User: The target is a helicase from Thalassolituus.

Target sequence: MIKFRLLLWLMARMMKKAAKTNAEFRAQLEGQDFVFQIQTEDKQTVRHFVVKDGKVKSKGKAHADPAFTISFVSAHKGLKIMTAKDRNAFMRGIQEKDILLSGDLTKLMWFQGISKYLKP

Starting nanobody, numbered sequentially: QVQLVESGGGLVQAGGSLRLSCAASGRTFSIASMGWFRQAPGKERDIVAAILSEDGTTYYADSVKGRFTISRDNAKNTVYLQMNSLKPEDTAVYYCNAFTRGPKSGYLELSWGQGTQVTVSS

Predicted structure:
């Protein structure tokens, strides 16, 4: 639980830094105005991310209306999948129901496209 | 349950073209997107292209941009992959996939086709 919470916090810091320092990442933020959320199914770990005006803001609590939500069946699975080197780990997680996705698929595809900028 | 059937694979010389088709059938849920992945021998399955049903937005892997085009015929629930300027590195089994929304949950579900072989000779 604590490790997954820290991973999500680190991800938020990495997005904020990339928005300032990486022109390719900034291009991915152009025209984007939405909120997404990553959580466990039991909501014991929750973080939302606000993408607006070329910036990323984030808080360790639920948002009222995220555009899409990624729910992991457990914090352990969330940590394992999000740190996996296997590029198929996310898709396999969806297939195996370790990940439940709801909301706007367009914004989810955007999120998958920016994952390369979030590697430590 | 959505069933996906790929067709159009085969052997082609480098520089040639192929058109893959994937027909979706099933009646109990909506298709949110369709796409193509490929798997070369000894490698992981990688995304090639995807198209979203709602607005037609397309996505391509960098290695195929400018050479491959994904399109959809909504009336037939069929997705196409036009593959031009083929290279030996494009040799793989190509899998169609679909994301669908469950009628009760609204959660996305993932389905795969059986795959079709594409072989590009040098």
């Amino acid at each position: 639980m604590i490790k997954f919470r820290l991973l999500l916090w680190l991800m938020a810091r990495m997005m904020k830094k990339a928005a300032k320092t990486n022109a390719e990442f900034r291009a991915q933020l152009e025209g984007q105005d939405f909120v997404f959320q990553i959580q466990t199914e039991d909501k014991q770990t929750v973080r939302h991310f606000v993408v607006k005006d070329g910036k990323v803001k984030s808080k360790g609590k639920a948002h009222a209306d995220p555009a899409f939500t990624i729910s992991f069946v457990s914090a352990h699975k969330g940590l394992k999948i999000m740190t996996a080197k296997d590029r198929n780990a996310f898709m396999r997680g969806i297939q195996e129901k370790d990940i439940l996705l709801s909301g706007d698929l367009t914004k989810l595809m955007w999120f998958q496209g920016i994952s390369k900028y979030l590697k430590p | 349950q959505v069933q996906l059937v790929e067709s159009g694979g085969g052997l082609v010389q480098a520089g040639g073209s192929l058109r893959l088709s994937c027909a979706a059938s099933g009646r109990t849920f909506s298709i949110a997107s369709m796409g193509w992945f490929r798997q070369a021998p000894g490698k992981e399955r990688d995304i090639v292209a995807a198209i979203l049903s709602e607005d037609g937005t397309t996505y391509y892997a960098d290695s195929v941009k400018g050479r491959f085009t994904i399109s959809r015929d909504n009336a037939k629930n069929t997705v196409y992959l036009q593959m031009n300027s083929l290279k030996p590195e494009d040799t793989a089994v190509y899998y169609c996939n679909a994301f669908t929304r469950g009628p009760k949950s609204g959660y996305l579900e993932l389905s795969w086709g059986q795959g079709t072989q594409v072989t590009v000779s040098s």

All structures and binding outcomes here are computed predictions, not measurements.

Is the Y107L+E109Q+L110F candidate predicted to bind less or more avidly than this starting baseline?

Expert: Far less avidly. In the baseline, binder Tyr107 rests against target Leu100 and Ser102, binder Glu109 forms a salt bridge with target Lys97, and binder Leu110 meets target Met91 and Ile94. The candidate has no reliable pose. Losing the charge pair may contribute, but the three replacements cannot be separated.

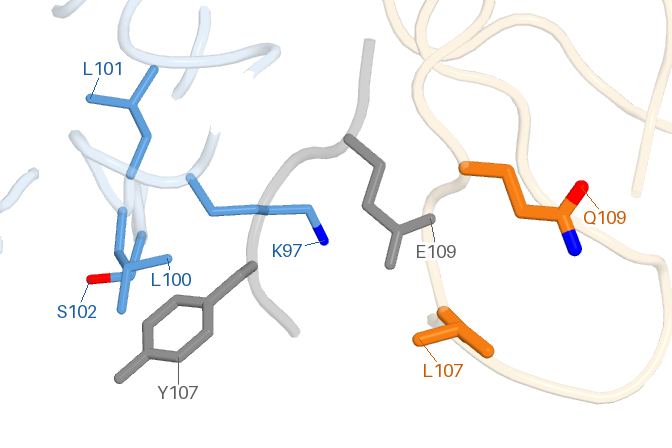
Y107L+E109Q overlaid on the earlier pose near target Lys97, Leu100 and Ser102, with old side chains gray, new ones orange and target residues blue. Each close-up shows one of several predicted models, with close polar atoms joined by dashes; the text goes by what most predictions agree on, which may be fewer bonds.

User: Which direction does predicted affinity move with Y59I+R101Q+Y107G?

Expert: Sharply downward. Binder Tyr59 and Arg101 originally hydrogen-bond to the target backbone at Thr106 and Gly103, respectively. Isoleucine lacks tyrosine's hydroxyl, and glycine removes the ring at binder position 107. Either could matter, though the candidate cannot be placed with confidence.

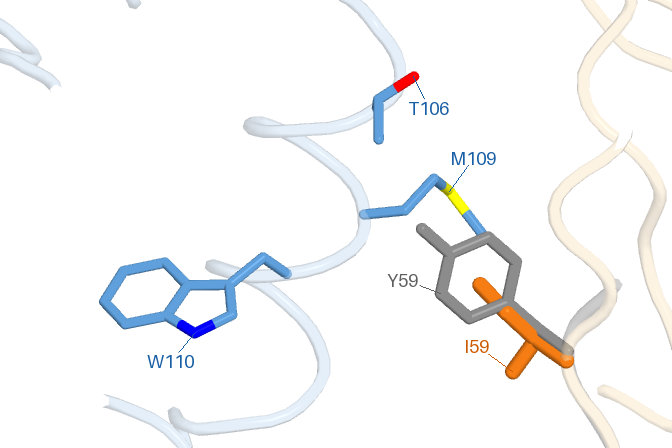
Y59I overlaid on the earlier pose, with target Thr106, Met109 and Trp110.

User: Is D55R+Y59D+Y107K expected to make a better binder?

Expert: No, a much worse one, with no dependable pose. Binder Asp55 only grazes target Thr106, but the two tyrosines cover target Met109 and Leu100. Charged side chains probably suit those greasy partners poorly.

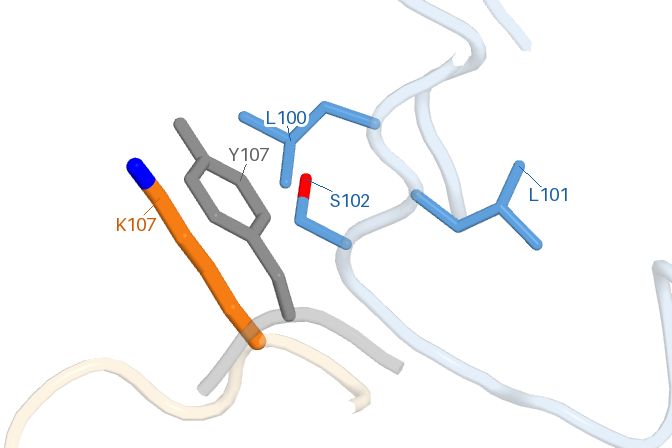
Y107K beside target Leu100, Leu101 and Ser102.

User: Does D55E+N97H bind less or more avidly in the model?

Expert: Much less avidly. Binder Asp55 is peripheral and Asn97 has no steady target contact. The candidate's placement is uncertain, so contacts do not explain the drop.

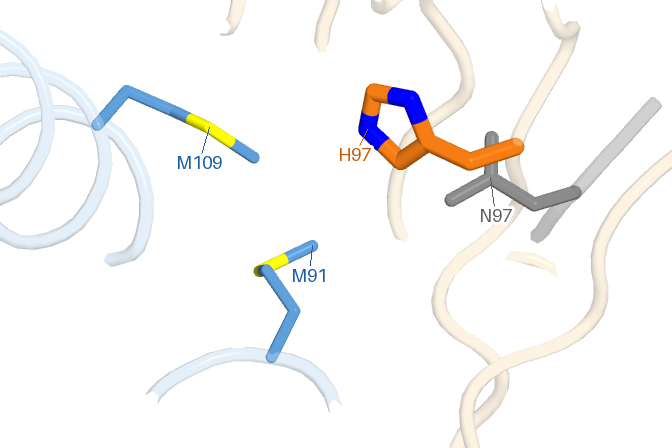
N97H with target Met91 and Met109.

User: Where does computed affinity go with F99Y+L108Y?

Expert: Upward, making this the baseline. Binder Phe99 touches target Ile94, whereas the tyrosine lies against target Leu101, Leu105 and Leu108 and hydrogen-bonds to Gln112. At binder position 108, tyrosine keeps leucine's packing and backbone pairing with target Leu101, adding contact with Ser102 and Leu105 and a hydrogen bond to the Gly103 backbone.

Elsewhere, binder Ala50, Tyr59 and Asp62 gain target Met109, Trp110 and Gln28, respectively, while binder Arg101 loses its hydrogen bond. Rings with polar tips seem to suit this leucine-rich patch and its polar rim, though neither replacement is tested alone.

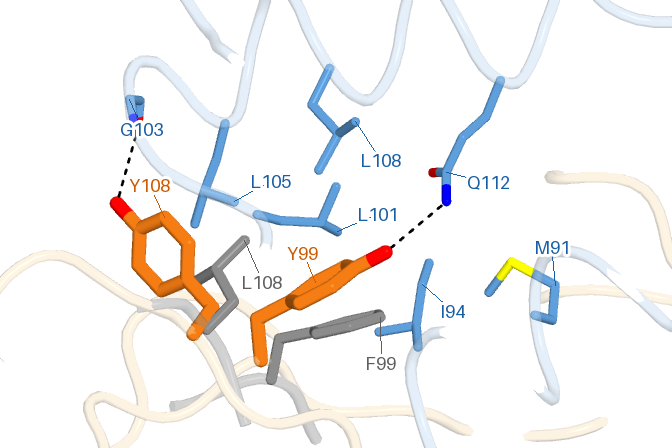
F99Y+L108Y among target Ile94, Leu101, Gly103, Leu105 and Gln112.

User: Does A50P+Y107L+L110F improve predicted binding?

Expert: No, it worsens it greatly, leaving no trustworthy pose. Binder Ala50, Tyr107 and Leu110 otherwise contact target Met109, Leu100 and Ile94, respectively. Proline may distort the binder's strand, but the other two replacements also appear in an earlier losing candidate.

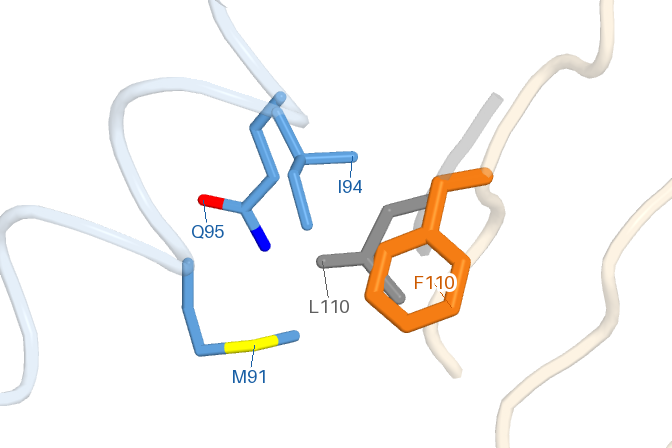
L110F near target Met91, Ile94 and Gln95.

User: Should we expect Y108F+E109A to bind less or more avidly?

Expert: Far less avidly. The binder gives up Tyr108's hydroxyl and the charge that pairs with target Lys97. Both polar groups plausibly help position its CDR3 loop, although no clear pose emerges to confirm that.

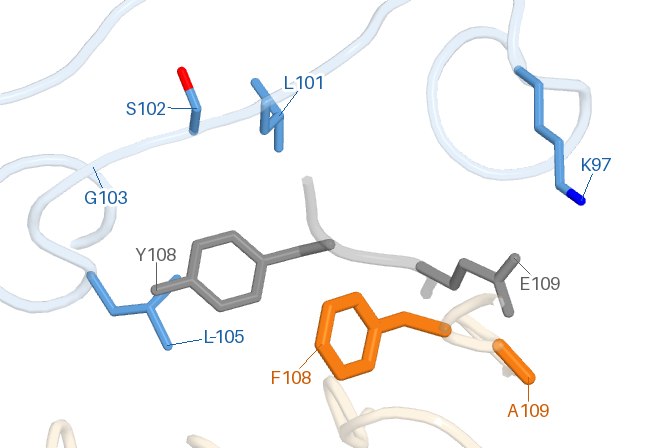
Y108F+E109A overlaid on the earlier pose, with target Lys97, Leu101 and Gly103.

User: Which way does modelled affinity move with L52I+L110Q?

Expert: Upward, and both replacements carry forward. Binder Ile52 keeps leucine's contact with target Leu105 and adds Met109, which binder Tyr99 now reaches too. Binder Gln110 meets target Ile94 as leucine does. Isoleucine's branching may fit the hydrophobic helix face better, but the gain belongs to the pair.

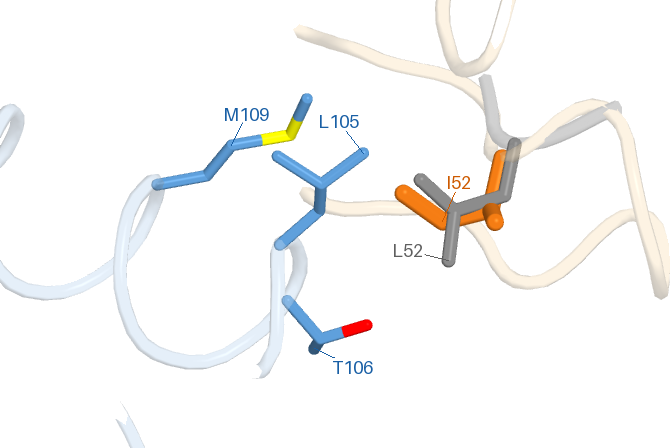
L52I with target Leu105, Thr106 and Met109.

User: Is A50M+Y59W+Q110I predicted to be a better binder?

Expert: No, a far worse one. Binder Met50 retains target Met109, as does binder Trp59, which however loses target Trp110. Binder Ile110 adds target Gln95 alongside Ile94. Meanwhile, binder Phe37 and Ile47 leave target Gln112, and binder Glu44 approaches the similarly charged target Asp86. The added bulk may push the framework out of position.

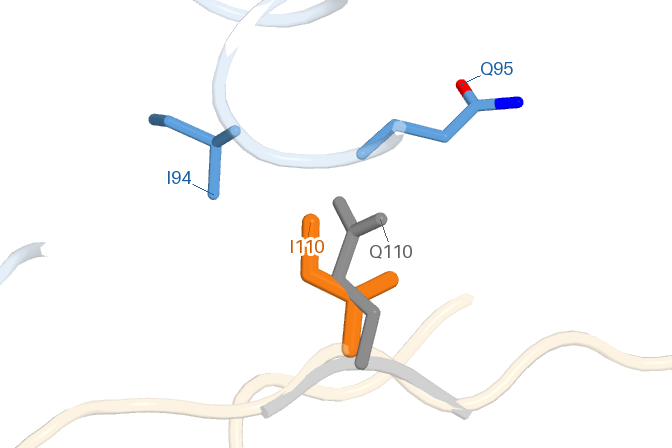
Q110I near target Ile94 and Gln95, with the old binder overlaid on the new pose.

User: Is M34L+G102D+E109D computed to bind less or more avidly?

Expert: More avidly, so it becomes the baseline. The shorter binder Asp109 preserves the salt bridge to target Lys97. Binder positions 34 and 102 make no steady target contact before or after, and binder Lys104 loses a salt bridge to target Glu41. The contacts leave this improvement unexplained.

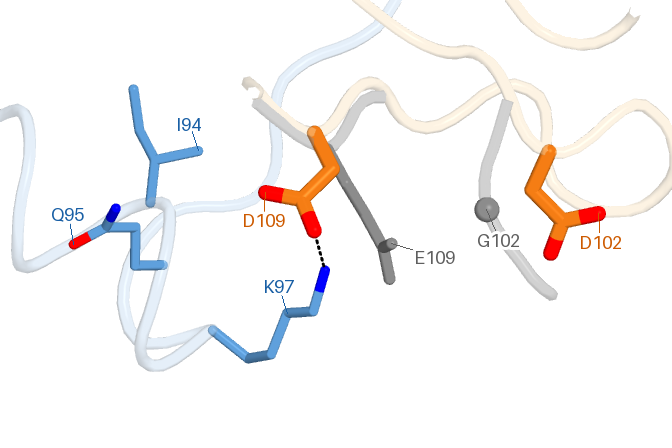
E109D+G102D with target Ile94, Gln95 and Lys97.

User: Which direction does expected affinity take with S33P+G106N?

Expert: Steeply downward, without a settled pose. In the baseline, binder Ser33 brushes target Leu105 and Met109, and binder Gly106 skims target Leu101 and Ser102. Both replacements restrict backbone freedom, so altered loop shape is a possible cause.

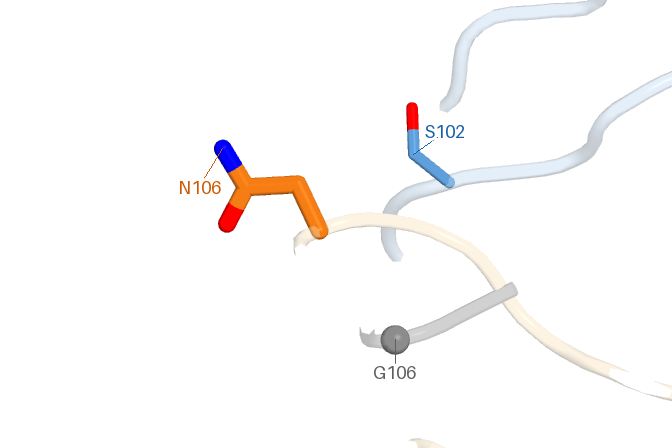
G106N beside target Ser102.

User: Does Y99R+D109W make a better binder in the model?

Expert: No, a much worse one, and its placement is unreliable. Arginine brings charge where binder Tyr99 covers target Leu105 and Met109, while tryptophan removes the acid facing target Lys97. Either mismatch could be responsible.

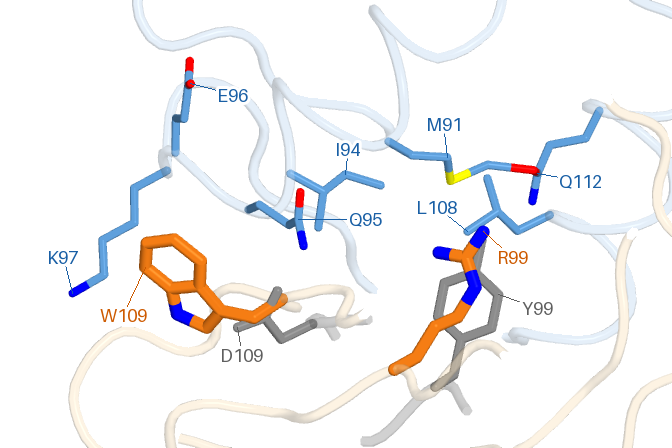
Y99R+D109W with target Ile94, Lys97, Leu108 and Gln112.

User: Is Y59R+Y99F predicted to bind less or more avidly?

Expert: Less avidly. Binder Tyr59 lies against target Met109 and Trp110, whereas arginine only grazes Met109 and Gly113. Without its hydroxyl, binder residue 99 loses the hydrogen bond to target Gln112 and trades target Met109 for Met91 and Ile94. Binder Glu44 also loses its salt bridge to target Lys119. Several contacts revert to the starting arrangement, suggesting that the hydroxyl helps orient the binder.

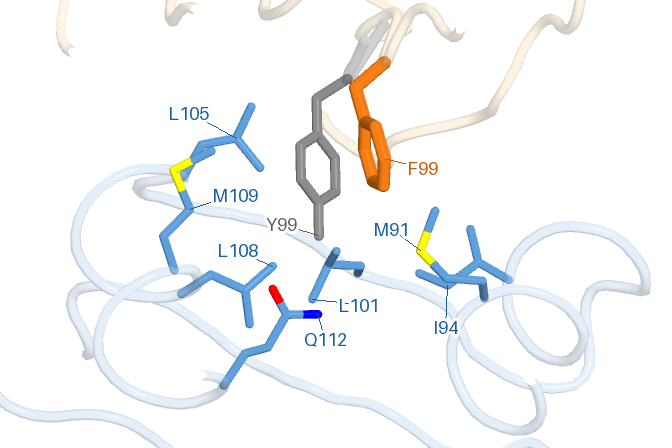
Y99F among target Met91, Ile94, Leu105, Met109 and Gln112.

User: Where does modelled affinity go with S33E+Y59F?

Expert: Far downward. Binder Phe59 keeps target Met109 and Trp110, and binder Glu33, like serine, scarcely reaches target Leu105 and Met109. Binder Ile52 loses target Met109. These small changes hardly explain the drop, though an acid beside a hydrophobic patch may be costly.

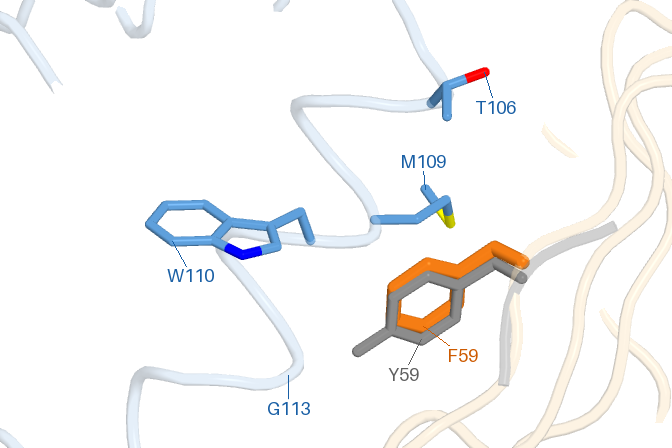
Y59F with target Thr106, Met109, Trp110 and Gly113.

User: Does Y108W+Q110V improve computed binding?

Expert: No, it makes it far worse. Binder Trp108 keeps tyrosine's contacts, including hydrogen bonds to target Leu101 and Gly103, and binder Val110 still meets target Ile94. Target Met91 exchanges binder Arg45 for Phe37, and binder Trp112 gains target Gln95. Nothing here clearly accounts for the loss.

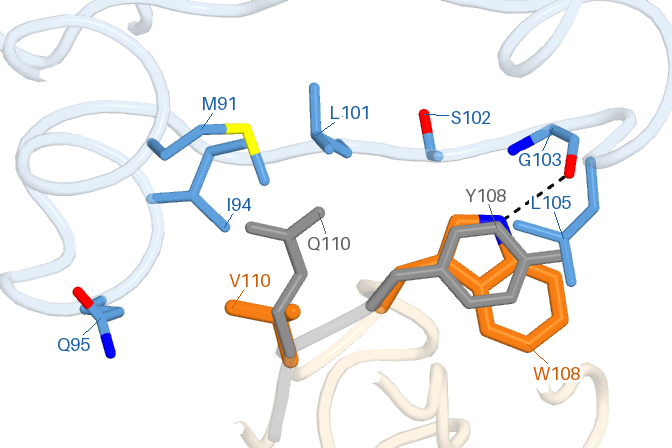
Y108W+Q110V with target Ile94, Leu101, Gly103 and Leu105.

User: Which design is best overall?

Expert: The one carrying M34L+L52I+F99Y+G102D+L108Y+E109D+L110Q, predicted to bind far better than the start.

Its sequence: QVQLVESGGGLVQAGGSLRLSCAASGRTFSIASLGWFRQAPGKERDIVAAIISEDGTTYYADSVKGRFTISRDNAKNTVYLQMNSLKPEDTAVYYCNAYTRDPKSGYYDQSWGQGTQVTVSS

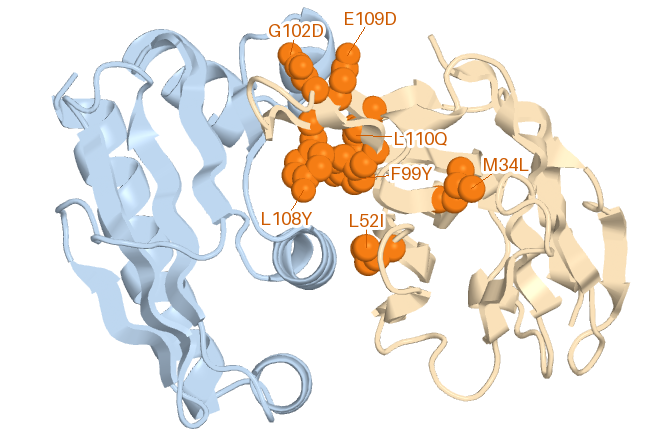
The whole final complex, with the target pale blue, the binder pale orange and side chains differing from the start as orange spheres.

User: What does this target want from a binder?

Expert: The predictions favor hydrophobic cover for target Leu105, Met109 and Trp110, supplied by binder Ala50, Ile52, Tyr59 and Tyr99, the last also hydrogen-bonding to target Gln112. They favor binder Tyr107 and Tyr108 along the target's Leu100 to Ser102 strand, an acid at binder position 109 facing target Lys97, and binder Gln110 against target Ile94. In the framework, binder Phe37 and Ile47 meet target Gln112, while binder Arg45 and Trp112 cover target Met91.

They disfavor candidates that replace those tyrosines, remove that acid, put proline at binder position 33 or 50, or put isoleucine, valine or phenylalanine at binder position 110. Because every candidate combines replacements, these single-position preferences remain inferences.